# Tuning a minibinder against a Verrucomicrobium response regulator

The starting design is a 65-residue minibinder that rests its second and third helices against a response regulator from Verrucomicrobium. All structures and binding effects here come from evaluating computer-built interfaces, not from measurement.

Target: MKPVTPKDSLRIFIVEDHEAILKMLSGYLRARGHTVVSACDIGNARQSFPGGQWDLLICDKHLPDGDGWELLLEPTQVPEPPYRVAMSGAATDRDVETALIDGCHHLPKPFGIEQIDAIVKAATHRRAGLACGIPRSENV

Starting design: QSFEEKKKEIEEKLEKYKNDPDMKDLVKILEKKFKKAVKNKDSKELTVILQTFRMYREFVERLKQ

Folding the sequences together gives this model.
């Protein structure tokens, strides 16, 4: 496995309270050459997320201090908002529909490397489109 | 799958991988979560632990390639 080139390196923010899953995702994405910052709850995420420009935001639904998907749905004040991933455990059909309606990519657990690679590819393509000034209305 | 079935499966996986150099760090993390989940009778956390074993093994294997 080889890291991406510097131009394809993403800035990725992950909100996940399960240590093993966070270690797995962060380790893989960093090994691929991406920058990863993480938070284990909503409170810490709110302190860290606004201080950066993020290409990809992955947020778990059930966090110790509430519904992490609220972070995905809040208005952004940055010119180029991140590609948004709504991660969940025991998802219902309603949860899937809600994420799609809100323009987020839904990632149910358990997931595999192919799903992560596809998300990274989509986030990379979206960033490339925004840099060219072409408006993009979808994130799914 | 019942609480007791999940518990037994996790015990087997923790023992199976405790000396595996690719999985031993995961085993340490999950053993702590497992003990807490059993104490609290948290069947959903047992499901999460089982799912995490499956996911982590796949990611570790990819990184070795």
């Amino acid at each position: 496995m080889k890291p991406v080139t510097p131009k394809d390196s993403l800035r990725i923010f992950i909100v996940e309270d399960h240590e093993a899953i966070l270690k797995m995702l962060s380790g893989y994405l960093r090994a691929r050459g991406h920058t990863v910052v993480s938070a284990c709850d909503i409170g810490n995420a709110r302190q860290s997320f606004p201080g950066g420009q993020w290409d990809l935001l992955i947020c778990d639904k059930h966090l110790p201090d509430g519904d992490g998907w609220e972070l995905l749905l809040e208005p952004t004040q940055v010119p180029e908002p991140p590609y948004r991933v709504a991660m969940s455990g025991a998802a219902t059909d309603r949860d899937v529909e809600t994420a799609l309606i809100d323009g987020c990519h839904h990632l149910p657990k358990p997931f595999g490397i192919e799903q992560i690679d596809a998300i990274v590819k989509a986030a990379t393509h979206r960033r490339a489109g925004l840099a060219c000034g072409i408006p993009r209305s979808e994130n799914v | 799958q019942s609480f007791e079935e999940k518990k037994k499966e996790i015990e087997e996986k923790l023992e199976k991988y405790k000396n595996d150099p690719d999985m031993k760090d995961l085993v340490k993390i999950l053993e702590k979560k497992f003990k807490k989940a059993v104490k609290n009778k948290d069947s959903k956390e047992l499901t999460v632990i089982l799912q995490t074993f499956r996911m982590y093994r796949e990611f570790v294997e990819r990184l070795k390639q």

The binder's helix 2 covers target His18, Glu19 and Ala20. Along helix 3, Met55, Tyr56, Phe59 and Leu63 meet a largely hydrophobic target surface that includes Met24, Tyr28, Phe111 and Ile113, while binder Arg62 forms a salt bridge with target Asp117.

Each mutant is built on and compared with the baseline, the best design so far.

## 1. M55L and E58K

Problem: Which direction does binding move with M55L and E58K?

Solution: Downward, by prediction. On helix 3, Met55 originally contacts target Ile21, Met24, Pro110 and Phe111, and Glu58 touches target Ile113. Branched leucine may fit less well, but the mutant cannot be placed reliably, and the charge reversal could also matter.

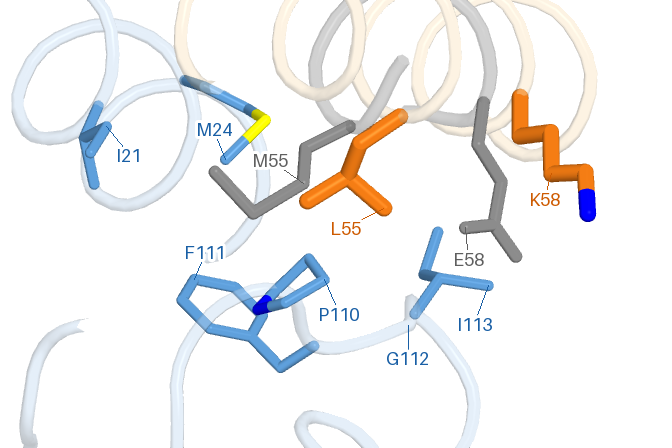
M55L and E58K (old side chains gray, new orange) with target Ile21, Met24, Pro110, Phe111 and Ile113 (blue). The close-ups each come from a single predicted structure, whose polar contacts are dashed; the discussion ignores those that don't recur across predictions.

## 2. I29H, E45H and R62Y

Problem: Do I29H, E45H and R62Y tend to improve or spoil binding?

Solution: They are predicted to spoil it badly. In the baseline, helix 2's Ile29 meets target Glu19 and Ala20, and helix 3's Glu45 grazes target His18. The new arrangement is uncertain, though tyrosine cannot reproduce Arg62's salt bridge to target Asp117.

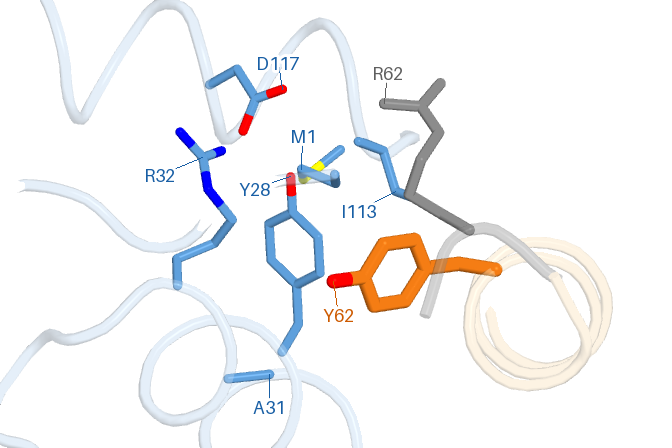
R62Y with target Tyr28, Ile113 and Asp117.

## 3. V48K, E58Q and F59M

Problem: Does combining V48K, E58Q and F59M enhance binding?

Solution: No, predicted binding falls sharply. These helix 3 substitutions leave the binder's placement unresolved. Val48 and Glu58 normally touch target His18 and Ile113 respectively, while Phe59 spans a target patch including Met24, Tyr28 and Phe111. Losing that broad ring is one plausible cost.

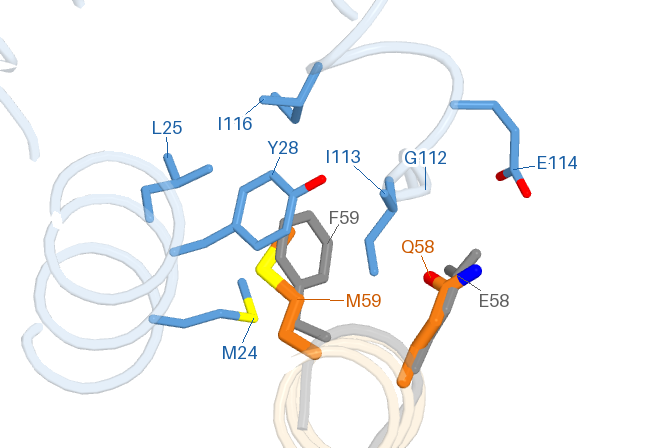
F59M and E58Q with target Met24, Tyr28 and Ile113.

## 4. Q51F and Q65F

Problem: Which way does binding go with Q51F and Q65F?

Solution: Down, in the model. Gln51 on helix 3 rests against target Pro110, and the terminal Gln65 shares a backbone hydrogen bond with target Met1. Without a dependable mutant structure, the effect of either bulky ring is unclear.

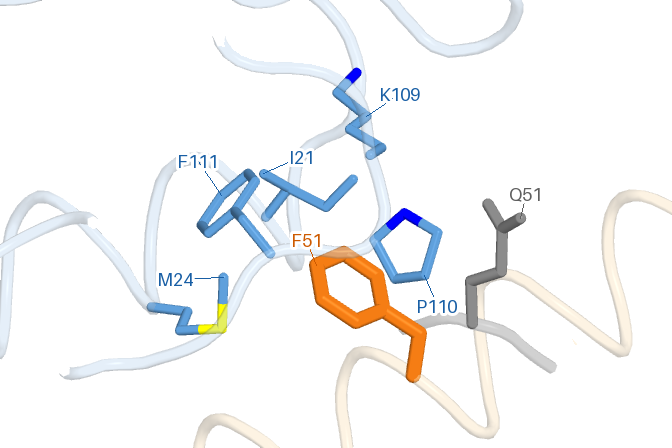
Q51F with target Lys109, Pro110 and Phe111.

## 5. V48H, M55D and R62V

Problem: Are V48H, M55D and R62V likely to help or harm binding?

Solution: They are expected to harm it greatly. No trustworthy pose shows what replaces Val48's contact with target His18. Aspartate would, however, bring a charge into Met55's hydrophobic site, and valine cannot form Arg62's salt bridge.

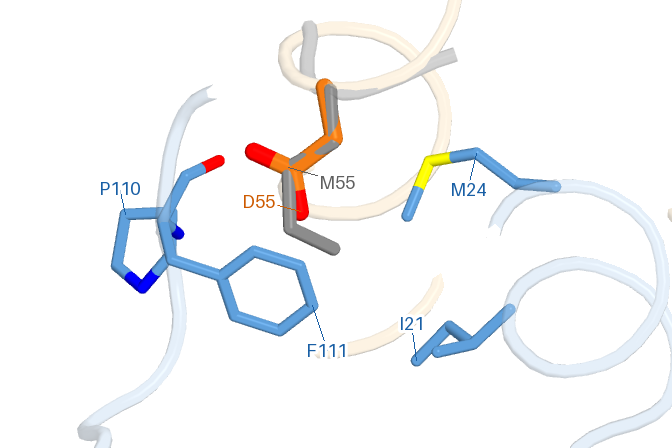
M55D, overlaid on the baseline pose, with target Ile21, Met24, Pro110 and Phe111.

## 6. Y56F

Problem: Does Y56F enhance binding?

Solution: No, it reduces predicted binding. Tyr56 on helix 3 touches target Lys23 and Met24, whereas phenylalanine keeps only Met24. The hydroxyl's extra reach and polarity may suit the neighboring lysine.

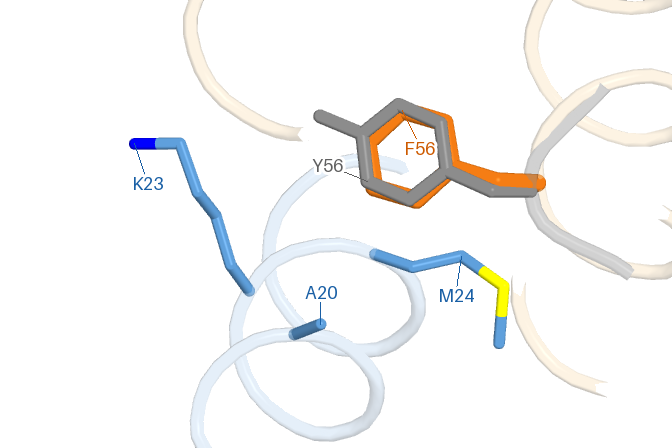
Y56F with target Ala20, Lys23 and Met24.

## 7. I29L

Problem: Where does binding move with I29L?

Solution: Nowhere much; the prediction is about flat, and the baseline stays. Both side chains lie against target Glu19 and Ala20, suggesting that either branching pattern fits.

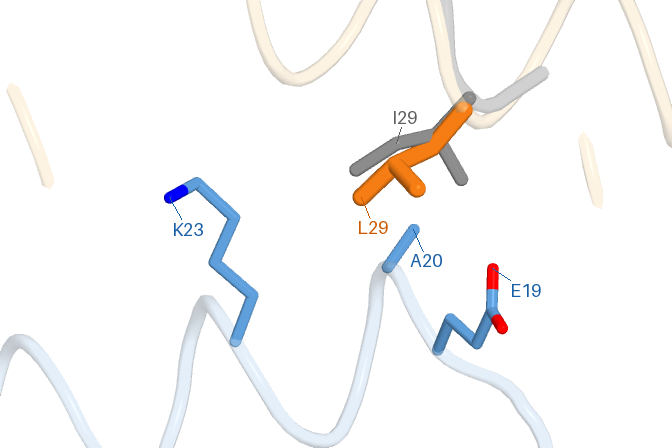
I29L with target Glu19, Ala20 and Lys23.

## 8. K33L

Problem: Does K33L tend to improve or spoil binding?

Solution: It improves computed binding and joins the baseline. Lys33 on helix 2 leans on target His18, while leucine only brushes His18 and Ala20.

The benefit may come from the interface resettling. Binder Lys32 gains a salt bridge to target Glu19, Ile29 reaches target Lys23, and Thr52 meets target Ala20. In exchange, Met55 loses target Ile21 and Phe59 loses target Ile116.

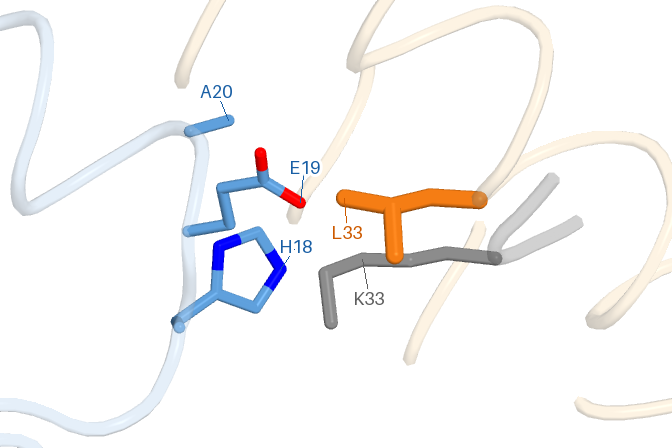
K33L with target His18, Glu19 and Ala20.

## 9. R62W

Problem: Does R62W strengthen binding?

Solution: No, modelled binding drops steeply. Tryptophan keeps arginine's contacts with target Met1 and Ile113 and adds target Tyr28 and Arg32, but the salt bridge to target Asp117 disappears. Binder Leu63 also loses target Tyr28 and Ala31. The large ring apparently cannot repay these losses.

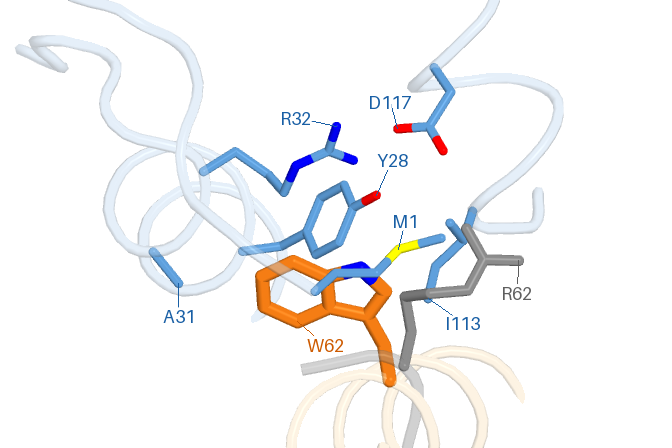
R62W with target Met1, Tyr28, Arg32, Ile113 and Asp117.

## 10. L26M and K32R

Problem: Which direction does binding take with L26M and K32R?

Solution: Upward, by prediction, and both helix 2 substitutions carry forward. Leu26 touches only target Ala20, while flexible methionine also reaches target Lys23 and Met24. Binder Arg32 preserves the salt bridge to target Glu19, though Leu30 loses target Ala20. The wider packing may help, but neither substitution is tested alone.

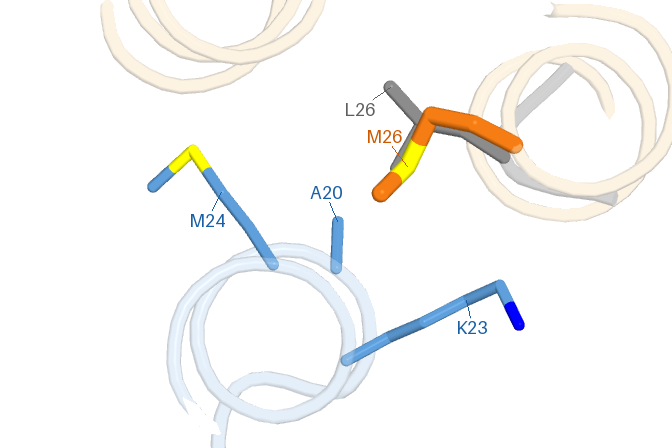
L26M with target Ala20, Lys23 and Met24.

## 11. V48R, Q51D and E61K

Problem: Do V48R, Q51D and E61K help or hurt binding?

Solution: They help in the model, and all three enter the baseline. Arg48 retains valine's packing against target His18 and Ile21 and adds a hydrogen bond to that histidine. Asp51 still meets target Pro110, position 61 on helix 3 has no lasting contact either way, and Leu30 regains target Ala20. The hydrogen bond is a plausible contributor, though it is not isolated.

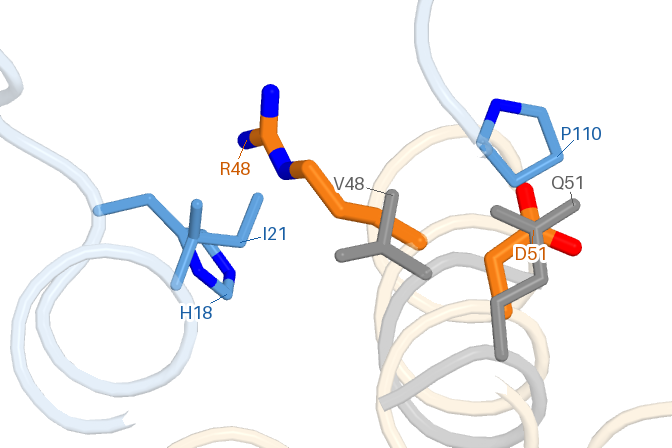
V48R and Q51D with target His18, Ile21 and Pro110.

## 12. I29V, E45Q and R48L

Problem: Does the mutant with I29V, E45Q and R48L bind more strongly?

Solution: No, it is predicted to bind more weakly. The smaller Val29 keeps the same partners, and Gln45 hydrogen-bonds to target His18 as Glu45 does. Leu48 preserves the packing but loses arginine's hydrogen bond, which may contribute to the decline.

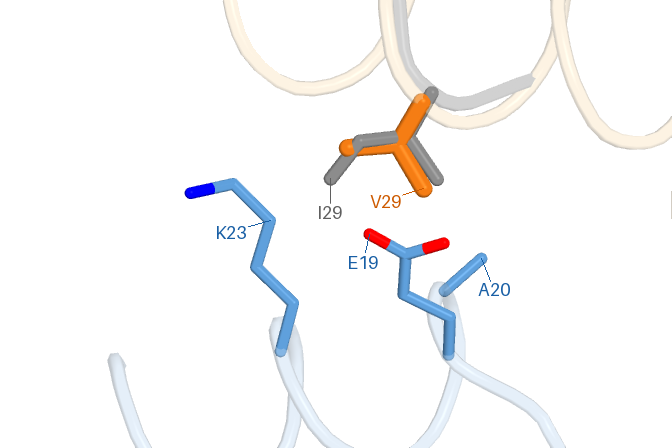
I29V with target Glu19, Ala20 and Lys23.

## 13. M26Y and R48M

Problem: Which way do M26Y and R48M shift binding?

Solution: Far downward, as computed. Tyr26 keeps target Lys23 but loses Ala20 and Met24. Met48 adds target Lys109 but gives up the hydrogen bond to target His18. Elsewhere, Leu30 loses target Ala20, and Glu58 approaches the like-charged target Glu114. These changes seem to outweigh Tyr56's new packing against target Ala20 and hydrogen bond to its backbone.

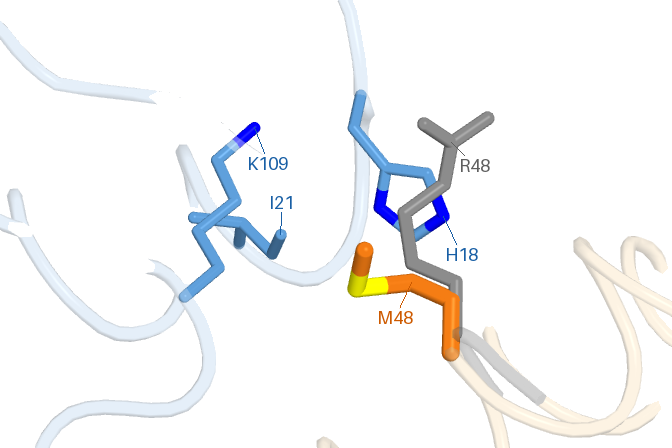
R48M with target His18, Ile21 and Lys109.

## 14. D25K, M26I and L63K

Problem: Do D25K, M26I and L63K tend to improve or spoil binding?

Solution: They severely spoil predicted binding. On helix 2, Lys25 loses aspartate's faint touch on target Lys23, and Ile26 reaches only target Ala20. Leu63 lies against target Met1, Tyr28 and Ala31, whereas charged lysine merely skims Met1. Thinner hydrophobic packing on both helices is a likely cause.

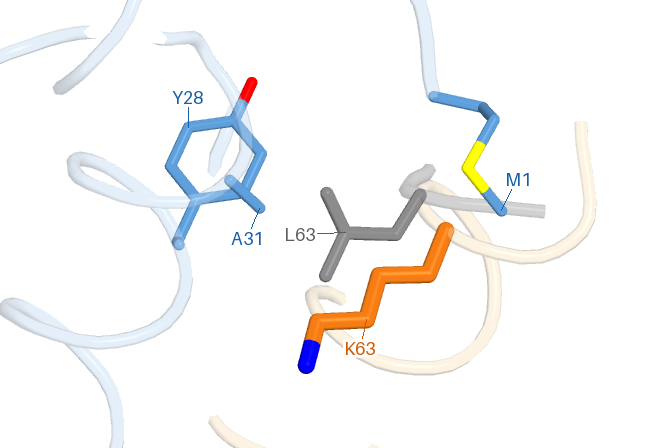
L63K with target Met1, Tyr28 and Ala31.

## 15. D25A and M55Q

Problem: Do D25A and M55Q enhance binding?

Solution: No, expected binding is much weaker, and the pose is uncertain. Asp25 hardly engages the target, while Met55 nestles against target Met24, Pro110 and Phe111. Polar glutamine at that oily site is the likelier culprit.

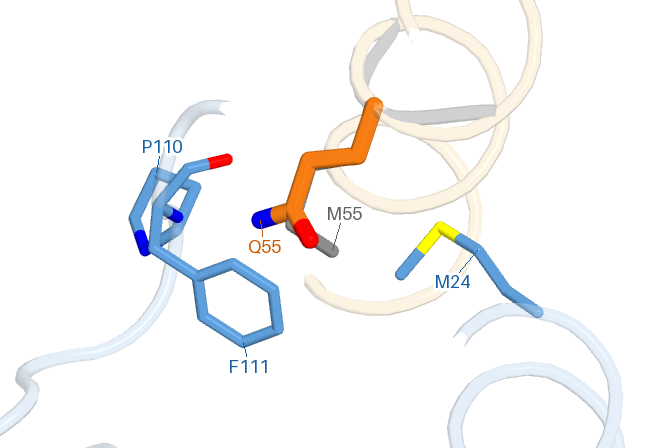
M55Q, overlaid on the baseline pose, with target Met24, Pro110 and Phe111.

## 16. L30F, E45D and L63G

Problem: Where does binding go with L30F, E45D and L63G?

Solution: Sharply down, in the prediction. On helix 2, Phe30 keeps leucine's contact with target Ala20. The shorter Asp45 loses the hydrogen bond to target His18, and Gly63, lacking a side chain, only grazes target Met1 and Ile113. Binder Thr52 and Met55 gain packing while Met26, Asp51 and Arg62 lose some. Lost reach at 45 and 63 may explain the drop.

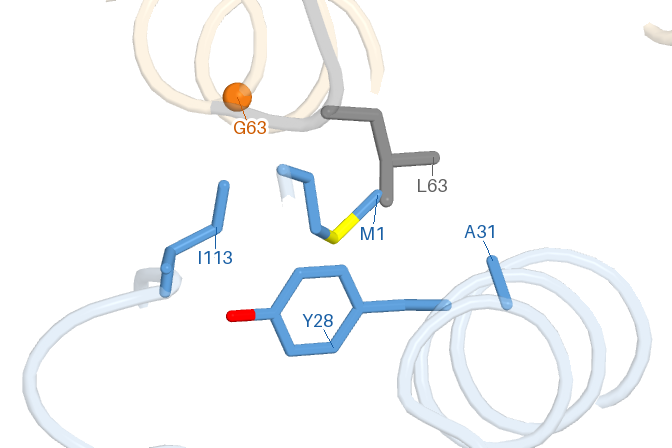
L63G with target Met1, Tyr28, Ala31 and Ile113.

## What this target wants

The best design is mutant 11, carrying L26M, K32R, K33L, V48R, Q51D and E61K. Its interface is modelled with confidence, and its predicted binding is far better than the starting design's.

Final design: QSFEEKKKEIEEKLEKYKNDPDMKDMVKILERLFKKAVKNKDSKELTRILDTFRMYREFVKRLKQ

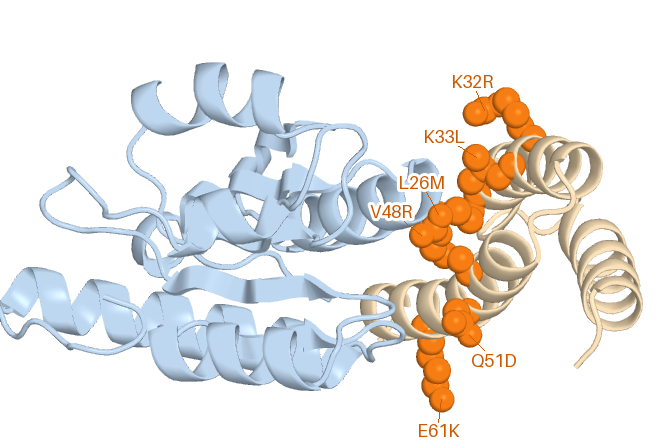
The final complex, with the target pale blue, the binder pale orange and the substituted side chains as orange spheres.

The predictions favor a hydrophobic strip of binder Met55, Tyr56, Phe59 and Leu63 over the surface around target Met24, Tyr28 and Phe111. On helix 2, they favor flexible methionine at 26, isoleucine or leucine at 29, and leucine over lysine at 33.

Around that strip, they favor long, charged binder side chains: Arg62 for target Asp117, Arg32 for target Glu19, and Glu45 and Arg48 for target His18.

They argue against polar residues at 55, lysine or glycine at 63, and removing Tyr56's hydroxyl, Phe59's ring or Arg62's charge. Only positions 29, 33, 56 and 62 are tested alone, so the other preferences are inferred from combined substitutions.